Designing a minibinder for a bacterial outer membrane beta-barrel protein

The target, a bacterial outer membrane beta-barrel domain-containing protein: MEIRTLKKISASLSLLFLLAAASVGSTQNSQPVHELFPYTGFYAPDRFQNSLNFGVRYEYHFEQRLSFGATLGFASAGQDYFQQLGLPAPEQGSSTVIYYNGRVTHSRPIGSVIPYVTAGLGVTRQHSESNLTLSIGIGTKFPIGKTTYLRYEINDHIFSSGQGNNSWTNNNIEVALGVSFFLR

The starting binder, 70 residues long: DNFYDDYDEYDEDDAIEFVSIQLDFLKDIASGKNARRALRNLVLLHVAVVFFYDDDDDDVLELMRRIRRR

Here is the predicted structure of the unmutated complex.
């Protein structure tokens, strides 16, 4: 794994972000709104385990139904989790998984309740390995105040793991629950 | 001012129904019984609503009610 490969991935992510930003350059009738979503929950490859999951998502709403966002998340992973992915297990106990991505979210309000779908691209970092990760998910926001929503989201984080000819595709399920704060 | 504040009372009846359907799937996910089917149905619910829901047409919610029964 070479610096040239990391530079190519970084350039691809920058180009994707630039294309998304160019879409935002369109004049819209809605005012921009910022949203911050701290969350906690579970992160597991096959089923929900006692794998602690924390993170924060930021969204920029350039219109009522579309937003760009970013995620920084952390999960605790036990030895069983690493065995299921075929990764080297830590010598003792669990290890931290770090994931981050850029994402696009399409929301469709029904009255006061806001279901949405989301898709993103980023990196899952674990045990000094970094894997390009596609995420897809759904969620719903429930109003609890003028600028706050109780929010849950379920994502499938899809990436390849393994070495040499023994690579495979993983579907890590993230469950997130928290409160979104709309700013401005 | 609420960012999402453009909806009338009819939409709130649809919201209640959507929440009811969603809660049934979430309960199955939390219990672990039929969790994969319930997760699939929860995903289908969100995709159907986000892409095909229309304020003047109840067809999407009616379809999701039928899926809930299965």
């Amino acid at each position: 794994m070479e610096i040239r490969t990391l530079k190519k991935i970084s350039a691809s992510l920058s180009l994707l972000f630039l294309l998304a930003a160019a879409s935002v350059g369109s004049t819209q009738n809605s005012q921009p709104v910022h949203e911050l979503f701290p969350y906690t929950g579970f992160y597991a490859p096959d089923r929900f385990q006692n794998s602690l999951n924390f993170g924060v998502r930021y969204e920029y709403h350039f219109e009522q139904r579309l937003s760009f966002g970013a995620t920084l998340g952390f999960a605790s992973a036990g030895q069983d989790y690493f065995q299921q992915l075929g990764l080297p297990a830590p010598e003792q106990g669990s290890s931290t998984v770090i994931y981050y991505n850029g994402r696009v979210t399409h929301s469709r309000p029904i009255g006061s309740v806001i279901p949405y779908v989301t898709a993103g691209l980023g990196v899952t970092r674990q045990h000094s390995e970094s894997n390009l990760t596609l995420s897809i998910g759904i969620g719903t926001k429930f109003p609890i105040g003028k600028t706050t929503y109780l929010r849950y989201e379920i994502n499938d984080h899809i990436f390849s793991s393994g070495q040499g000819n023994n690579s495979w595709t993983n579907n890590n399920i993230e469950v997130a629950l928290g409160v979104s704060f709309f700013l401005r | 001012d609420n960012f999402y504040d453009d909806y009338d009372e009819y939409d709130e009846d649809d919201a209640i129904e959507f929440v009811s359907i969603q809660l049934d799937f979430l309960k199955d996910i939390a219990s672990g019984k039929n969790a994969r089917r319930a997760l699939r149905n929860l995903v289908l619910l969100h995709v159907a609503v986000v892409f095909f829901y229309d304020d003047d047409d109840d067809d999407v919610l009616e379809l999701m009610r039928r899926i809930r029964r299965r």

The site spans several target strands and their neighbouring loops. The binder's opening loop lies against target Val33, His61, Gln64 and Phe182. Its first helix runs from the target's Ile110 loop towards Tyr152, and its second crosses target Pro115, Val117 and Ile138.

All structures and binding outcomes here are computed by a predictive model, not measured. Each candidate is made from the incumbent, the best design so far, and compared with it. Edits always refer to binder residues.

1. Is the interaction with the target likely to be reinforced by Phe3Tyr/Arg36Lys/Val47Phe? No, it is likely left as is. Binder Tyr3 keeps the old ring's contacts with target Val33, His61, Gln64 and Phe182, adding a hydrogen bond to the Glu63 backbone. In the second helix, Phe47 reaches target Val117 and Ile138, where valine only grazed Val117, and Lys36 gives up a faint contact with target Asp46. The added contacts bring no net gain, and the starting design remains the incumbent.

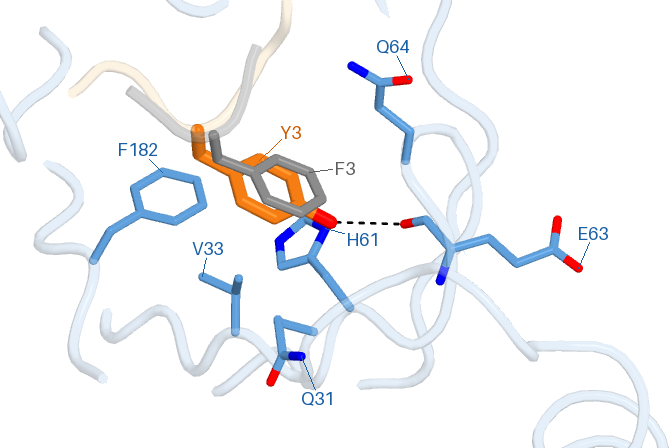
Phe3Tyr beside target Val33, His61, Glu63, Gln64 and Phe182, with the old side chain gray, the new one orange and target residues blue. These views use one predicted model apiece and draw its polar contacts as dashes; a bond that most other predictions lack is treated as absent in the text.

2. Asp14Leu/Leu42Lys/Val50Ala: keep or toss, binding-wise? Toss; predicted binding worsens sharply. In the second helix, binder Val50 nestles among target His106, Arg108, Pro115, Tyr116 and Val117, whereas alanine retains just Val117 and a backbone hydrogen bond to His106. Lys42 brings a charge beside greasy target Ile138, though it hydrogen-bonds to Tyr152. Leu14, in the first helix, settles against target Ile110. Elsewhere, binder Leu26 and Leu39 lose hold of target Tyr152 and Ile154. An underfilled hollow and a poorly placed charge are both plausible causes, which this candidate cannot separate.

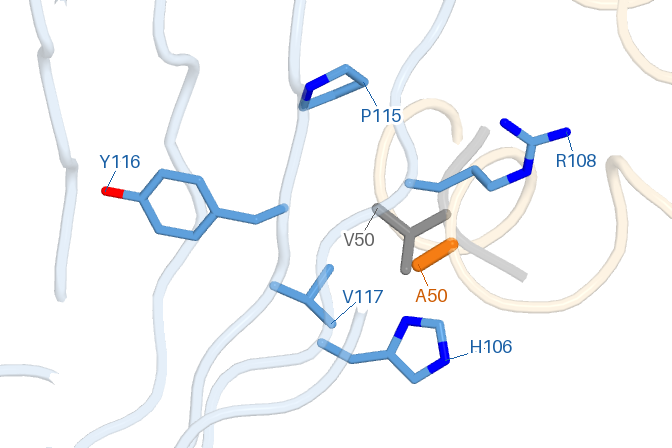
Val50Ala among target His106, Arg108, Pro115, Tyr116 and Val117.

3. What does Asp5Pro/Asp11Glu/Leu23Ala do to affinity for the target? It raises the predicted affinity. In the binder's opening loop, Pro5 rests against target Gln64, where aspartate had no lasting contact. In the first helix, Glu11 brushes target Arg108 as well as Ile110 and Gly111, while position 23 stays out of contact. Proline may steady the loop, and glutamate generally suits a helix better than aspartate, but no single edit can take the credit. All three are carried forward in the new incumbent.

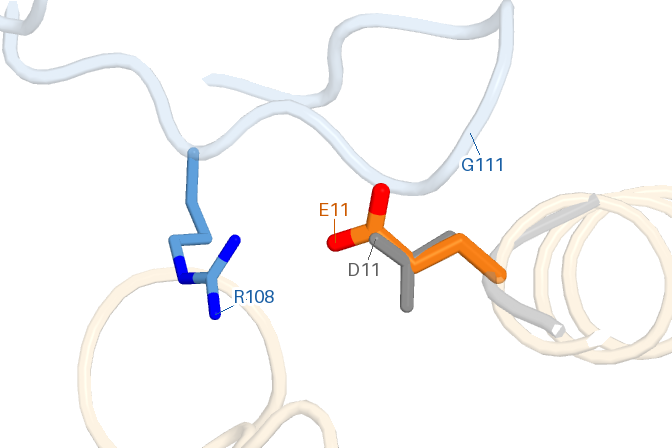
Asp11Glu near target Arg108 and Gly111.

4. What is the binding consequence of Asp1Ser? Predicted binding is essentially unaltered. The binder's first residue only skims target Lys146 as aspartate and has no stable partner as serine. Nearby, binder Phe3 trades target His61 and Gln64 for Thr147 and Arg184. This tip of the chain seems to contribute little, and the incumbent stands.

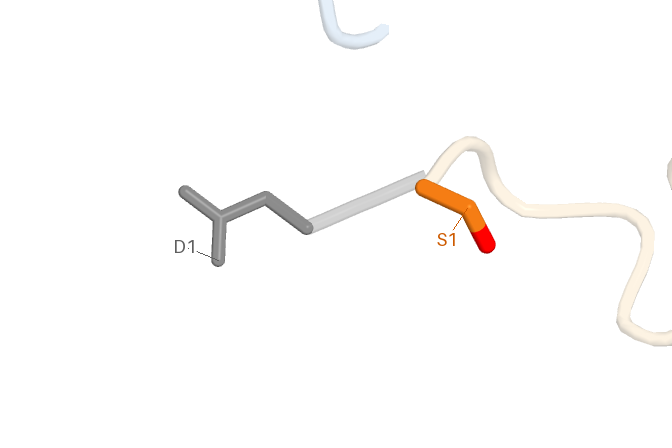
Asp1Ser, with the old binder laid onto the new pose and no target residue close enough to draw.

5. Does binding rise after Val49Trp? No, it is predicted to fall. Like valine, this second-helix tryptophan touches target Ile110 and Pro115, and it adds contact with Arg108, including a hydrogen bond to that residue's backbone. However, binder Val50 loses target Pro115, Phe18 loses Val113, and Phe3 loses Gln64. The bulky ring probably makes room for itself at the expense of its neighbours' fit. The edit is dropped.

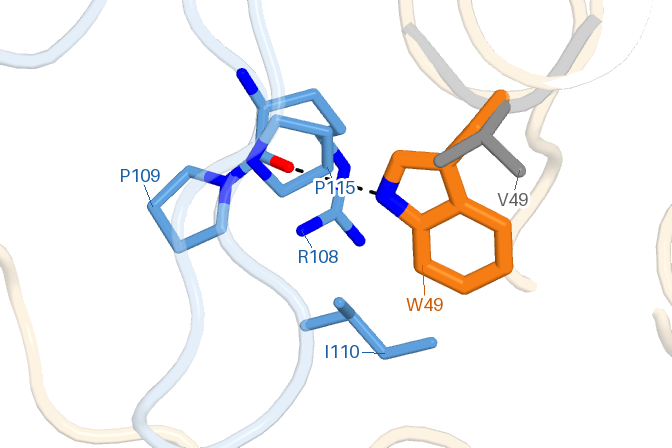
Val49Trp beside target Arg108, Pro109, Ile110 and Pro115.

6. Does Asn2Ser/Pro5Asp/Glu62Asp favour binding or disfavour it? Neither, the prediction suggests. Binder Ser2 grazes target Lys146, as asparagine did, and also Tyr149. Asp5 replaces proline's snug contact with target Gln64 by a hydrogen bond, and position 62, in the third helix, remains clear of the target. Since proline can be removed here without net cost, it may not be what drove the earlier gain. The incumbent is retained.

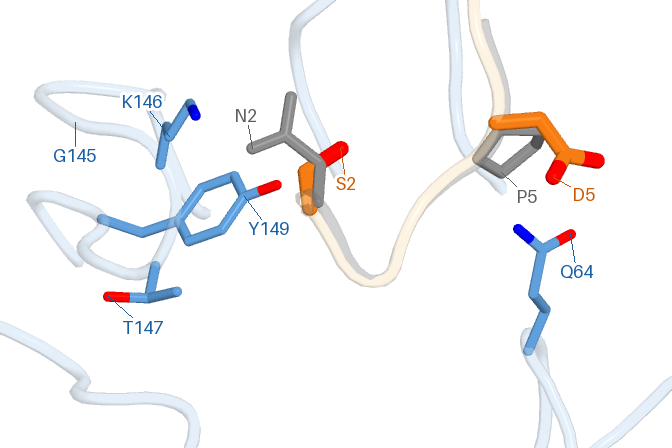
Asn2Ser and Pro5Asp near target Gln64, Lys146 and Tyr149.

7. Is Phe51Leu likely to reinforce the interaction? No, it likely leaves it much the same. At the end of the binder's second helix, Phe51 leans on target His106 and Val117, while the smaller leucine hardly reaches His106. Losing those contacts costs little, which suggests that the ring is a marginal part of the interface. With no gain, the incumbent keeps Phe51.

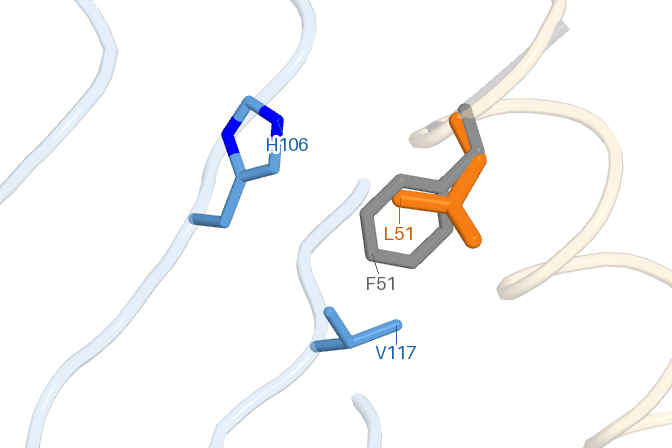
Phe51Leu next to target His106 and Val117.

8. Val50Tyr: keep or toss? Toss; modelled binding is far worse. Binder Tyr50 still meets target His106 and Val117, but loses valine's contacts with Arg108, Pro115 and Tyr116. Its neighbour, binder Phe51, also comes away from the target. This edit stands alone, so position 50 clearly matters to the prediction. Together with the alanine candidate, it suggests a hollow that valine fills well, too tight for a ring and perhaps too roomy for a methyl group.

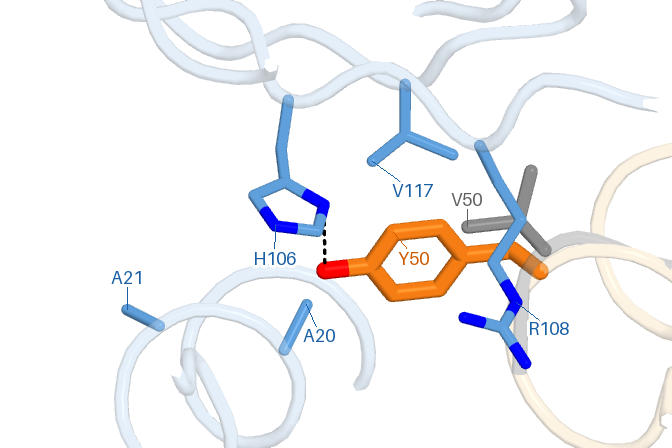
Val50Tyr near target His106, Arg108 and Val117, with the old binder laid onto the new pose.

9. What does Phe3Leu/Tyr4Asp/His46Leu do to affinity? It reduces the computed affinity. Neither Leu3 nor Asp4 holds a lasting contact, so the binder's opening loop loses Phe3's patch and Tyr4's seat against target Pro109, Ile114, Tyr149 and Phe182, along with its hydrogen bond to Lys141. In the second helix, Leu46 still touches target Pro115 and Ile138, but cannot make histidine's hydrogen bonds to Thr140 and the Gly139 backbone. Either the lost aromatic contacts or the lost polar ones could explain the decline, and the candidate is set aside.

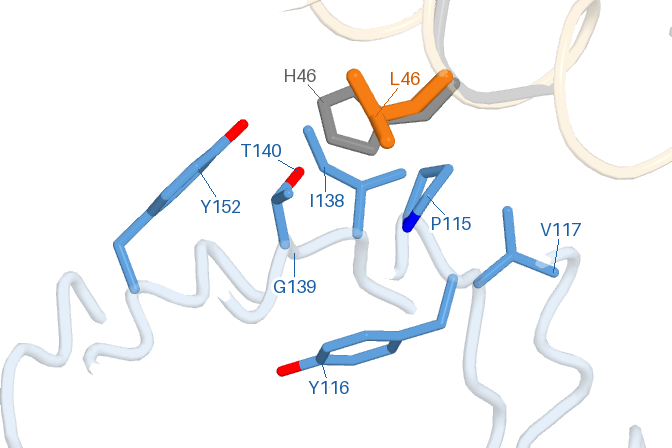
His46Leu facing target Pro115, Ile138, Gly139 and Thr140.

10. How does binding respond to Glu11Asp/Ile29Leu/Val49Met? It is expected to be about unaltered. In the binder's first helix, Asp11 skims target Ile110 and Gly111 much as glutamate did, and Leu29 finds a new partner in target Phe48. Met49 keeps target Ile110 but lets go of Pro115. A flexible methionine may be easier to accommodate than the rigid tryptophan, although the accompanying edits could mask a cost. None is adopted.

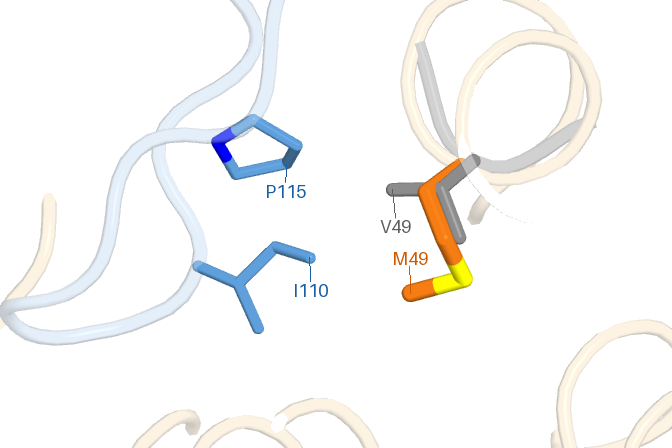
Val49Met beside target Ile110 and Pro115.

11. Does binding rise after Phe3Gln/Glu12Arg/His46Trp? No, predicted binding falls steeply. The model cannot place this candidate reliably, so its new contacts are unknown. The edits remove the binder's Phe3 ring, the Glu12 side chain that hydrogen-bonds to target Ser112, and the His46 that bonds to target Gly139 and Thr140. Lost aromatic contact, reversed charge and crowding by tryptophan might each contribute. The incumbent stays.

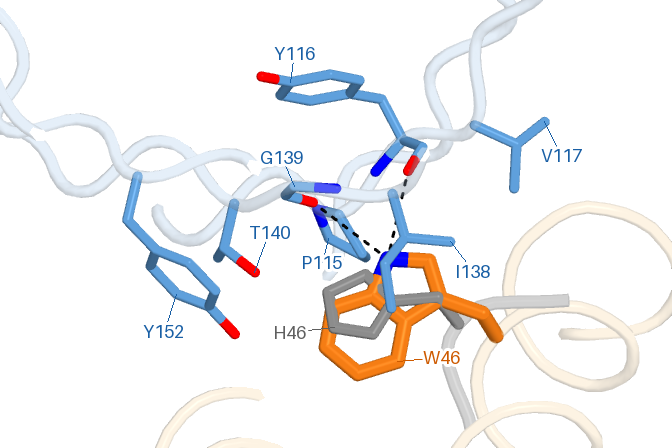
His46Trp with target Pro115, Ile138, Gly139 and Thr140.

12. Does Asp55Pro favour binding or disfavour it? It favours it, by prediction. In the loop after the binder's second helix, Asp55 forms a salt bridge with target Arg108, which proline only brushes. Meanwhile, the backbone of binder Tyr53 gains a hydrogen bond to that same arginine. Proline restricts backbone motion and may hold the loop in a shape that suits this bond, while an exposed salt bridge is often worth little. The edit is carried forward in the new incumbent.

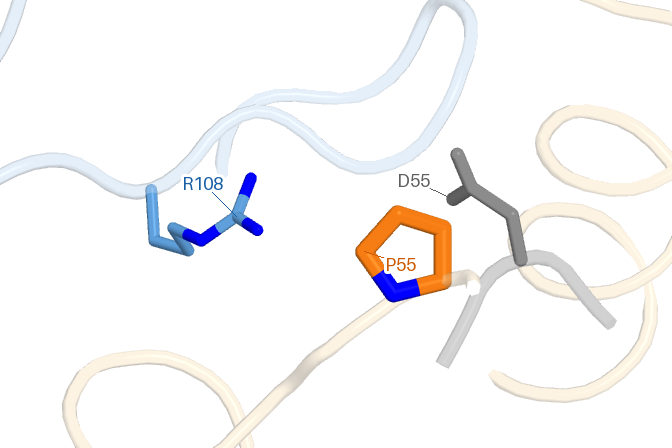
Asp55Pro beside target Arg108.

13. Is the interaction likely to be reinforced by Phe3Tyr/Gln22Glu/Leu63Phe? No, it likely stays about where it is. Binder Tyr3 again preserves the ring's contacts and bonds to the backbone of target Glu63. In the first helix, Glu22 keeps glutamine's hydrogen bonds to target Thr140 and Tyr152 and also presses against Thr140 and Phe142. Binder Phe63, like the leucine before it, has no stable target contact. The main interactions are conserved, which may explain the tie, and the incumbent holds.

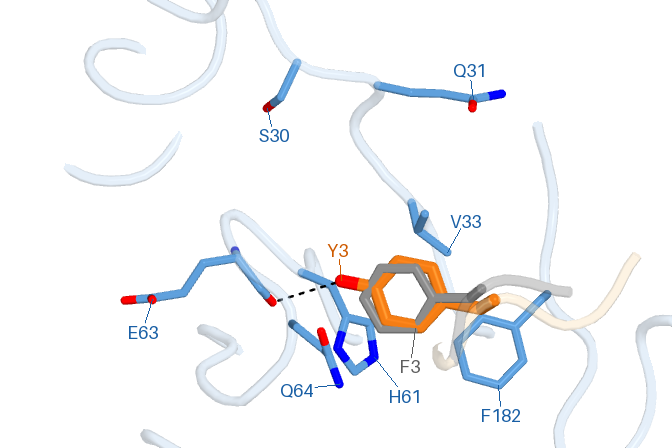
Phe3Tyr among target Val33, His61, Glu63, Gln64 and Phe182.

14. Gln22Glu on its own: keep or toss? Either, as predicted binding is essentially unaffected, so the incumbent keeps glutamine. Binder Glu22 preserves the hydrogen bonds to target Thr140 and Tyr152. Binder His46 gains a bond to Tyr152, while Glu11 eases away from target Ile110 and Gly111, and Phe18 from Val113. Amide and carboxylate can both accept hydrogen bonds from these hydroxyl groups, which probably makes them interchangeable here.

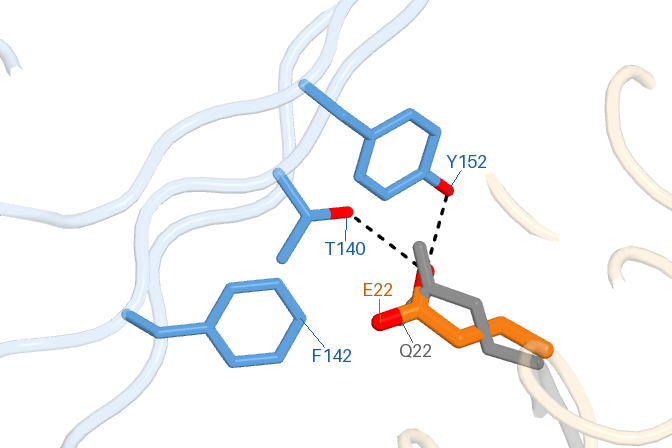
Gln22Glu near target Thr140, Phe142 and Tyr152.

15. What does Asn2Ser/Phe3Tyr/Glu11Asp do to affinity? The model expects a reduction, and the edits are dropped. Binder Ser2 still skims target Lys146, and Tyr3 keeps the ring's contacts while bonding to the backbone at target Glu63 and Gln64. In this incumbent, Glu11 lies against target Ile110 and Gly111 and hydrogen-bonds to the Gly111 backbone, whereas the shorter aspartate only grazes them. Binder Ile29 also loses target Phe48. The lost reach may matter, but each edit has appeared in a candidate that tied, so the contacts do not fully explain this result.

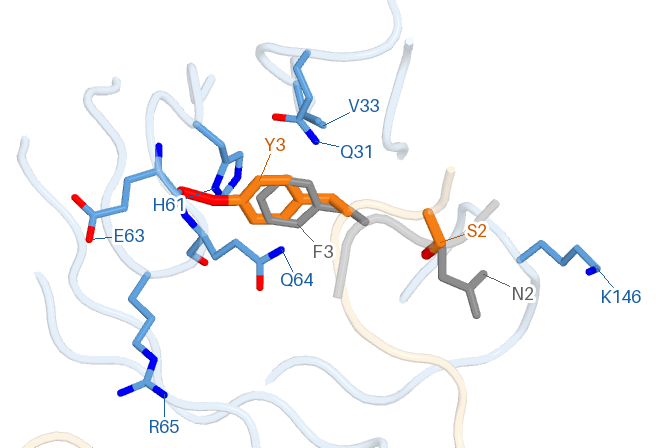
Phe3Tyr and Asn2Ser near target Val33, His61, Glu63, Gln64 and Lys146.

The best design overall is candidate 12, which carries Asp5Pro/Asp11Glu/Leu23Ala/Asp55Pro. It has a confidently modelled interface and is predicted to bind better than the starting design.

Its sequence: DNFYPDYDEYEEDDAIEFVSIQADFLKDIASGKNARRALRNLVLLHVAVVFFYDPDDDDVLELMRRIRRR

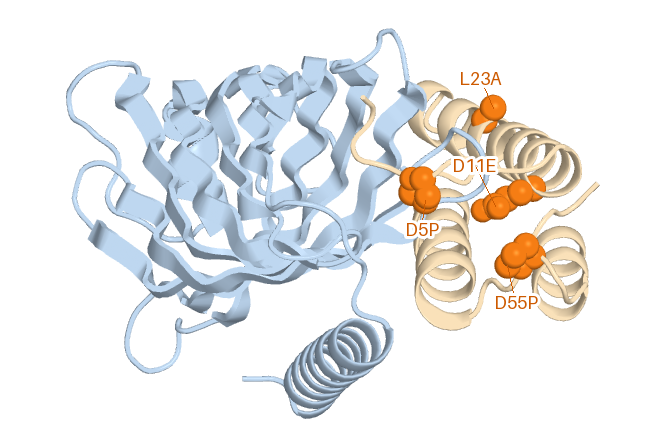
The final complex, with the target pale blue, the binder pale orange and side chains that differ from the start shown as orange spheres.

Against this target, the predictions favour compact nonpolar side chains on the binder's second helix, above all Val50 between target His106, Pro115 and Val117, with a modest side chain at 49 beside target Ile110. They also favour proline at binder position 55, with the Tyr53 backbone bonded to target Arg108. Binder Phe18, Val19, Leu26, Leu39 and Leu42 supply further nonpolar contact across the barrel, though none is tested alone.

The polar contacts come chiefly from binder His46 at target Gly139 and Thr140, glutamine or glutamate at 22 facing target Thr140 and Tyr152, and Glu12 at target Ser112. In the opening loop, the better-placed designs have phenylalanine or tyrosine at 3 and tyrosine at 4. Support for these rings, His46 and Glu12 comes from combined edits, so their separate worth is uncertain.

The predictions most clearly disfavour tyrosine at binder position 50 and tryptophan at 49. More tentatively, they warn against shrinking Val50, placing lysine at 42, or stripping away the loop's rings and His46. Extra contacts alone do not reliably improve predicted binding, especially when a larger side chain disturbs its neighbours' fit.